# A nanobody against a MogA/MoaB family protein

The starting design is a 118-residue nanobody that lies across a strand edge and a neighbouring helix of its target, a MogA/MoaB family molybdenum cofactor biosynthesis protein from Mesoaciditogaceae. All structures and binding effects described here are inferred by computation, not observed.

Target sequence: MKVAILTVSDRCSRNEMKDQNVETIKEMISGIGEVVAYEVVPDERELISRQLIFFCDDMKVDLVLTAGGTGFAPRDVTPEATKEIIEKEVPGIPEMMRVSTFFSKTHNSILSRATAGIRKSTLIVNLPGNPNGVREDLEVIMDILPLGISVLGGKPHNHAKLGDGTHDGT

Starting nanobody: QVQLVETGGGLVQPGGSLKLSCAASGSTSGLTYMGWYRQAPGKQRELVATMGRFGLANSEDSVKGRFTISRDNAKNTVYLQMNSLKPEDTAVYYCNAYSLEGSVTSYWGQGTQVTVSS

Residues are numbered sequentially along each chain, not by an antibody scheme. The nanobody's CDR2 follows the target strand from Val36 to Val40, with the binder's Arg53 forming a salt bridge to target Glu39. CDR1 reaches that glutamate and the helix's Phe54, Phe55 and Met59, while CDR3 gathers around target Arg50. Each step makes replacements in the current lead, the best design so far, and is judged against it.

## CDR3 beside the helix

What does Gly102His do in CDR3? It is predicted to improve binding. Glycine offers only a backbone hydrogen bond to target Arg50, whereas histidine hydrogen-bonds to target Glu44 and Glu46 and rests against Leu47. A ring that can donate hydrogen bonds plausibly suits this acidic patch with its hydrophobic neighbour. Contacts also shift elsewhere, including a new hydrogen bond from framework Tyr37 to target Asp58. This design becomes the current lead.

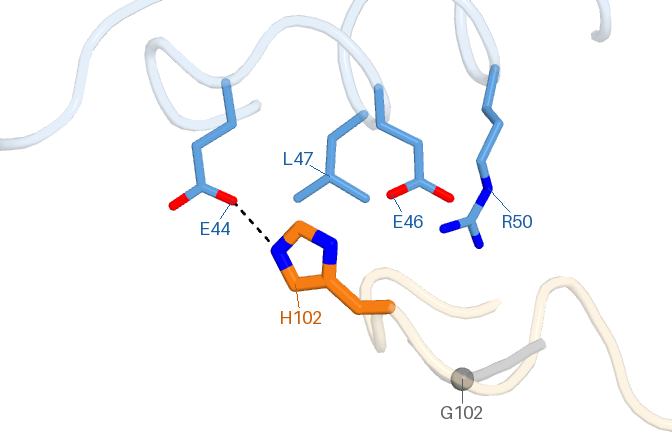
Gly102His beside target Glu44, Glu46, Leu47 and Arg50, with the old side chain in gray, the new one in orange and target residues in blue. In every panel, a dashed line is a polar contact in that particular model; a bond that most other predictions lack is treated as absent in the text.

How does Glu101Asp fare next door? It is predicted to be tolerated, with no clear change. Both residues bond to target Arg50 through the backbone, so side-chain length probably matters little. The binder's Ser99 and Val104 lose their own backbone bonds to that arginine at no evident cost. The lead keeps Glu101.

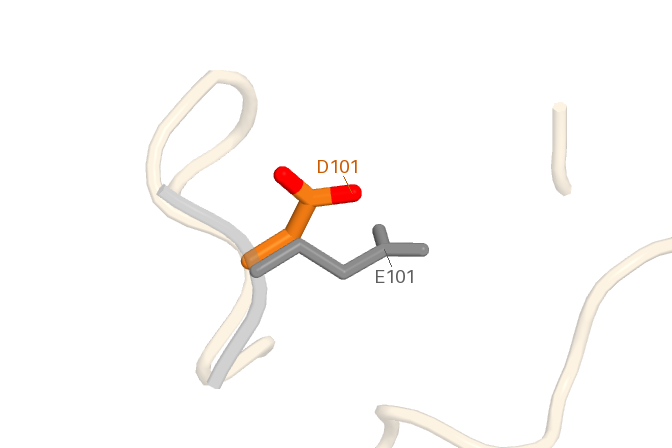
Glu101Asp, with no target residue near enough to be drawn.

## The strand edge and the flanking loops

What follows from Phe54Met in the binder's CDR2? The variant is expected to be a weaker binder. Phenylalanine covers target Tyr38, Glu39 and Val40, but methionine reaches only Tyr38. The binder's Arg53 also loses its hydrogen bond to the backbone of target Val40, and His102 loses part of its hold. A broad, flat ring seems to cover this strand better than a flexible chain, and Phe54 stays.

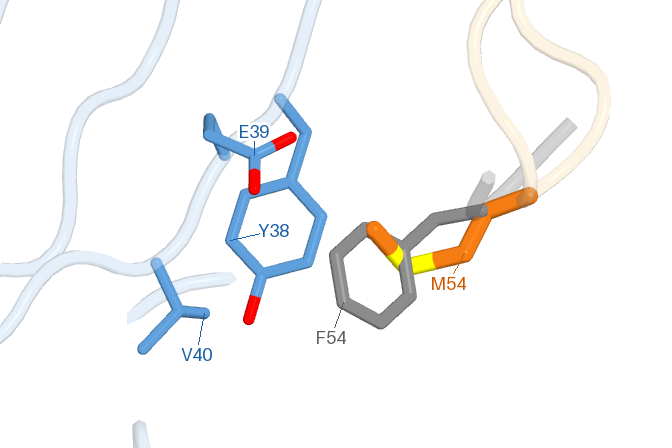
Phe54Met in the binder, beside target Tyr38, Glu39 and Val40.

What happens when Leu56Ile in CDR2 joins His102Asp in CDR3? Together they are predicted to diminish binding. Isoleucine still lies along the strand, though it no longer touches target Ala37. Aspartate gives up histidine's contacts with target Glu44, Glu46 and Leu47, leaving a backbone bond to Arg50. Repulsion from the two glutamates is a reasonable suspect, but the replacements cannot be judged separately. Neither is kept.

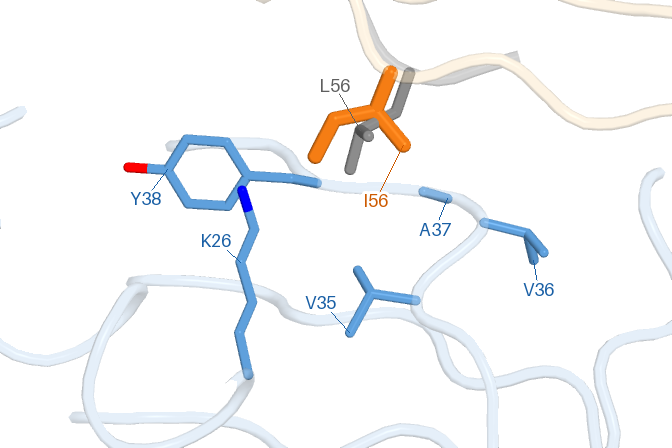
Leu56Ile beside target Lys26, Val35, Val36, Ala37 and Tyr38.

And Arg53Thr in CDR2 with Thr105Asp in CDR3? This pair is predicted to impair binding severely. Threonine at 53 only grazes target Glu39, losing arginine's salt bridge and its bond to the Val40 backbone. Aspartate at 105 turns a faint contact with target Arg50 into a salt bridge, but the binder's His102 loses its contacts with the acidic patch. The new charge pair apparently cannot offset these losses, although the blame cannot be assigned to one replacement. The lead is unchanged.

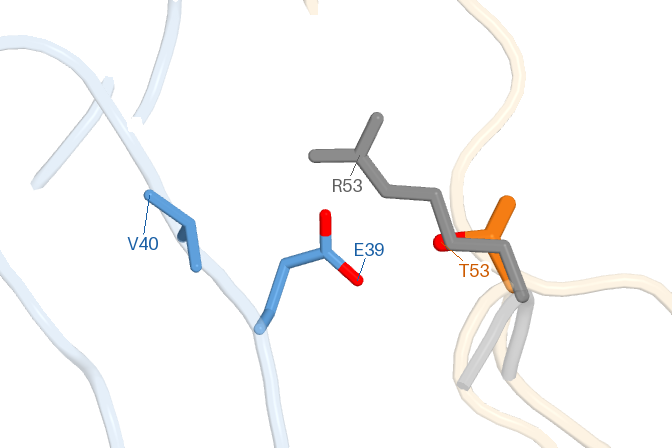
Arg53Thr beside target Glu39 and Val40.

What is the effect of Val104Gln in CDR3? It is predicted to weaken binding. Valine's backbone bonds to target Arg50, while glutamine makes no lasting contact, and two other binder contacts with target Met59 disappear. Valine's branched side chain may help shape the loop, but the contacts alone do not settle the cause. Val104 is retained.

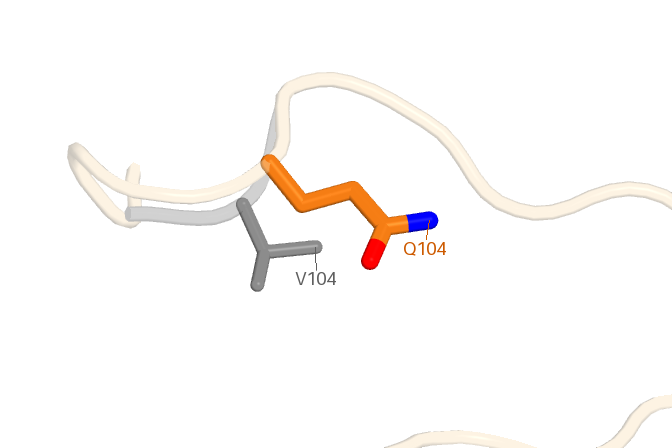
Val104Gln, with no target residue within drawing range.

## CDR1 between strand and helix

How does the design respond to Tyr33Ile? The replacement is predicted to be advantageous. Tyrosine hydrogen-bonds to the backbone of target Tyr38 and touches Glu39, Phe54, Phe55 and Met59. Isoleucine keeps only Glu39 and Phe54. Elsewhere, the binder's Asn58 settles against target Lys2 while losing a bond to Met59, and His102 gains a backbone bond to Arg50. These contacts do not readily explain the gain, though a side chain without a hydroxyl may better suit the largely hydrophobic surroundings. Ile33 enters the current lead.

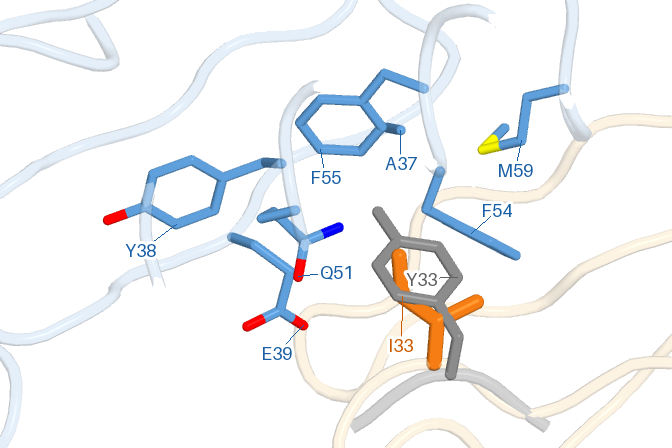
Tyr33Ile among target Ala37, Tyr38, Glu39, Gln51, Phe54, Phe55 and Met59.

What about Thr32Asn, one position earlier? It is predicted to be strongly damaging. Asparagine preserves threonine's contact with target Glu39 and even adds a hydrogen bond to Gln51. However, the binder's His102 loses its contacts with target Glu44, Glu46 and Leu47. One reading is that a change in CDR1 disturbs how CDR3 sits, outweighing the local gain. The lead keeps Thr32.

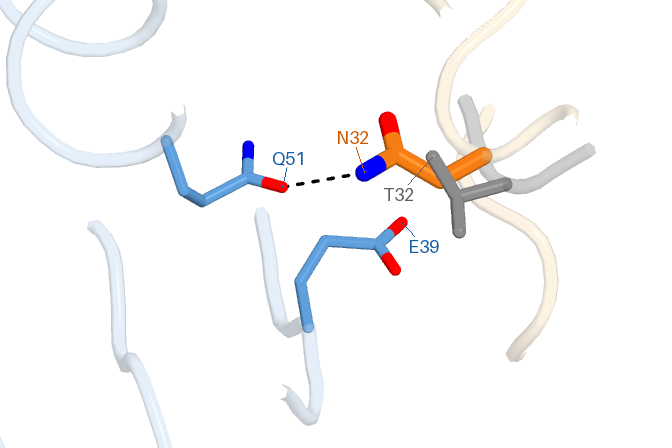
Thr32Asn beside target Glu39 and Gln51.

## Along the strand and across the helix

What comes of combining Leu56Tyr in CDR2 with Tyr98Leu in CDR3? The combination is predicted to strengthen binding. Tyrosine at 56 keeps leucine's contacts with target Val35, Ala37 and Tyr38, drops Val36, and reaches Lys26 with a hydrogen bond. Leucine at 98 still leans on target Phe54, giving up tyrosine's contact with Gln51 and its bond to the Arg50 backbone. The added polar reach at 56 or the smaller hydrophobic group at 98 could be responsible. Both are carried forward in the new lead.

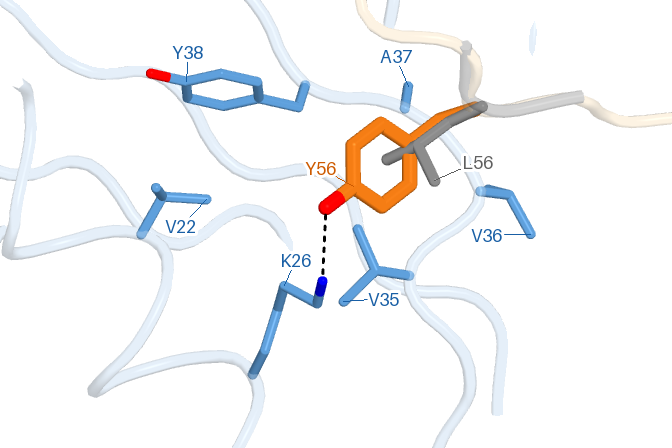
Leu56Tyr near target Val22, Lys26, Val35, Val36, Ala37 and Tyr38.

Where does His102Lys leave the design? It is predicted to leave binding about the same. In the current lead, histidine hydrogen-bonds to target Glu44 and lies against Leu47. Lysine instead forms a salt bridge with Glu44 and a backbone bond to Arg50. The acidic patch appears to accept either a neutral donor or a positive charge. His102 stays.

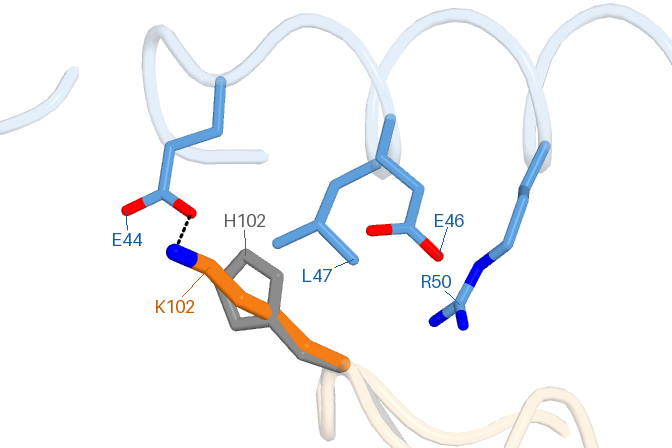
His102Lys beside target Glu44, Glu46, Leu47 and Arg50.

What does Ile33Phe bring to CDR1? The ring is predicted to be tolerated, without a clear gain. It adds target Ala37 and Phe55 to isoleucine's contacts with Glu39 and Phe54. Since phenylalanine fits, tyrosine's earlier disadvantage probably has more to do with its hydroxyl than with its ring. The lead retains Ile33.

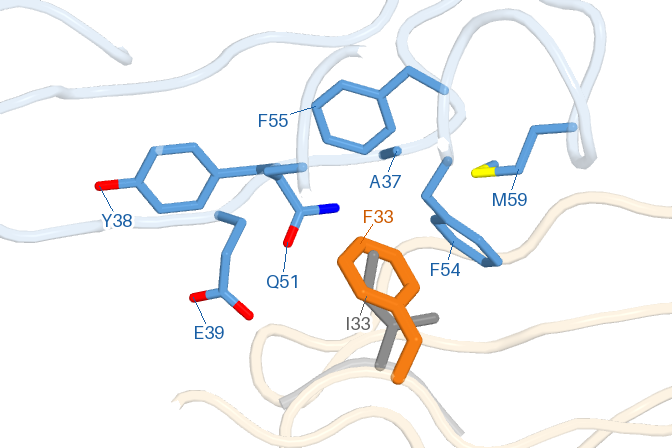
Ile33Phe among target Ala37, Tyr38, Glu39, Gln51, Phe54, Phe55 and Met59.

How does Tyr56Trp compare in CDR2? It is expected to bind about as well as the current lead. Tryptophan keeps the contacts with target Val35, Ala37 and Tyr38, and lies against Lys26 instead of hydrogen-bonding to it. That particular bond therefore seems dispensable. Tyr56 remains.

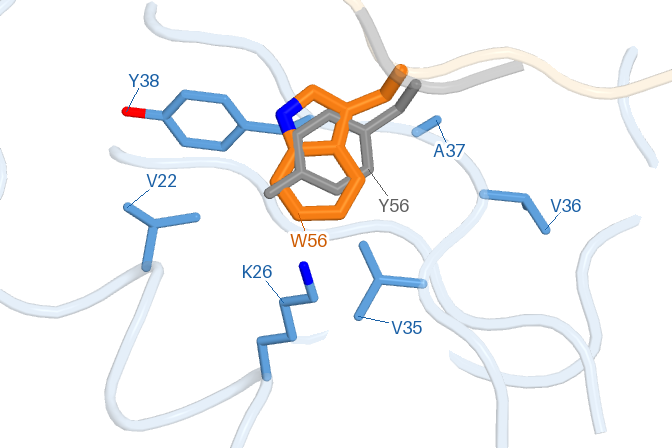
Tyr56Trp near target Val22, Lys26, Val35, Val36, Ala37 and Tyr38.

And Tyr56Glu at the same position? This too is predicted to make little difference. Glutamate loses the contact with target Val35 but keeps Ala37 and Tyr38 and forms a salt bridge with Lys26. Three quite different side chains fare alike here, and all reach that lysine, suggesting that reach matters more than the type of interaction. The lead again keeps tyrosine.

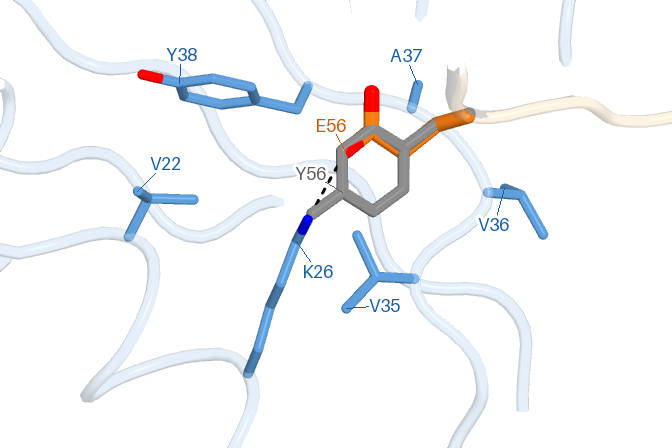
Tyr56Glu near target Val22, Lys26, Val35, Val36, Ala37 and Tyr38.

What does Leu98Ala do in CDR3? It is predicted to impair binding. Leucine touches target Phe54, whereas alanine has no steady partner, and the binder's His102 sits less snugly against target Glu44. A methyl group is probably too short to cover the helix's aromatic ring. Leu98 is kept.

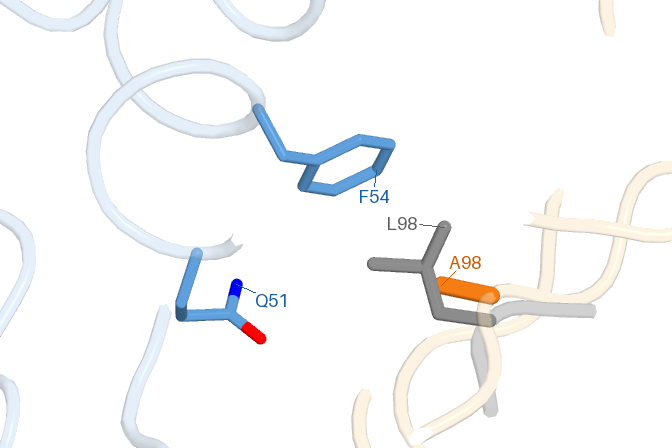
Leu98Ala beside target Gln51 and Phe54.

How does Thr105Ser fare further along CDR3? It is predicted to be neutral for binding. Both side chains rest against target Arg50, so threonine's extra methyl group seems to contribute little. The lead keeps Thr105.

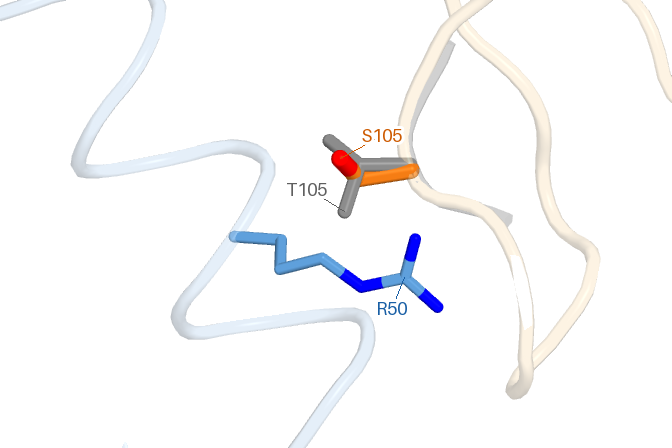
Thr105Ser beside target Arg50.

## The interface as a whole

The best design carries Tyr33Ile, Leu56Tyr, Tyr98Leu and Gly102His. It is expected to be a much stronger binder than the starting nanobody, and its interface is modelled with confidence.

Its sequence is: QVQLVETGGGLVQPGGSLKLSCAASGSTSGLTIMGWYRQAPGKQRELVATMGRFGYANSEDSVKGRFTISRDNAKNTVYLQMNSLKPEDTAVYYCNALSLEHSVTSYWGQGTQVTVSS

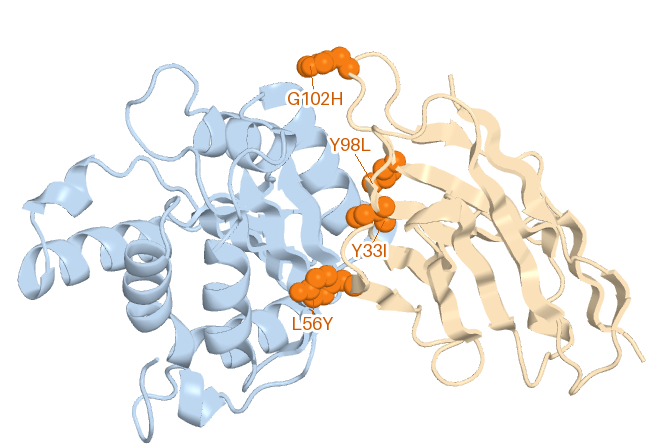
The whole complex, with the target in pale blue, the binder in pale orange and the side chains that differ from the start as orange spheres.

Along the target strand, the predictions favor an aromatic ring at binder position 54 and keeping Arg53 paired with target Glu39. Position 56 accepts tyrosine, tryptophan or glutamate, each long enough to reach target Lys26. Over the helix, they favor hydrophobic side chains facing target Phe54: isoleucine or phenylalanine at 33, and leucine at 98. At 102 they favor histidine or lysine facing target Glu44.

CDR3 holds target Arg50 largely through its backbone, and conservative replacements at binder positions 101 and 105 are tolerated. Further support, untested by replacement, comes from the binder's Asn58, Ser59 and Asp61 at target Lys2, and from its Tyr37 and Leu47 around target Asp58 and Met59.

The predictions argue against asparagine at binder position 32, methionine at 54, alanine at 98 and glutamine at 104. Aspartate at 102 and the loss of Arg53 are also suspect, though each is tried only in a pair. Above all, they warn against gaining a local bond while pulling position 102 off the acidic patch, a pattern common to both of the largest predicted losses.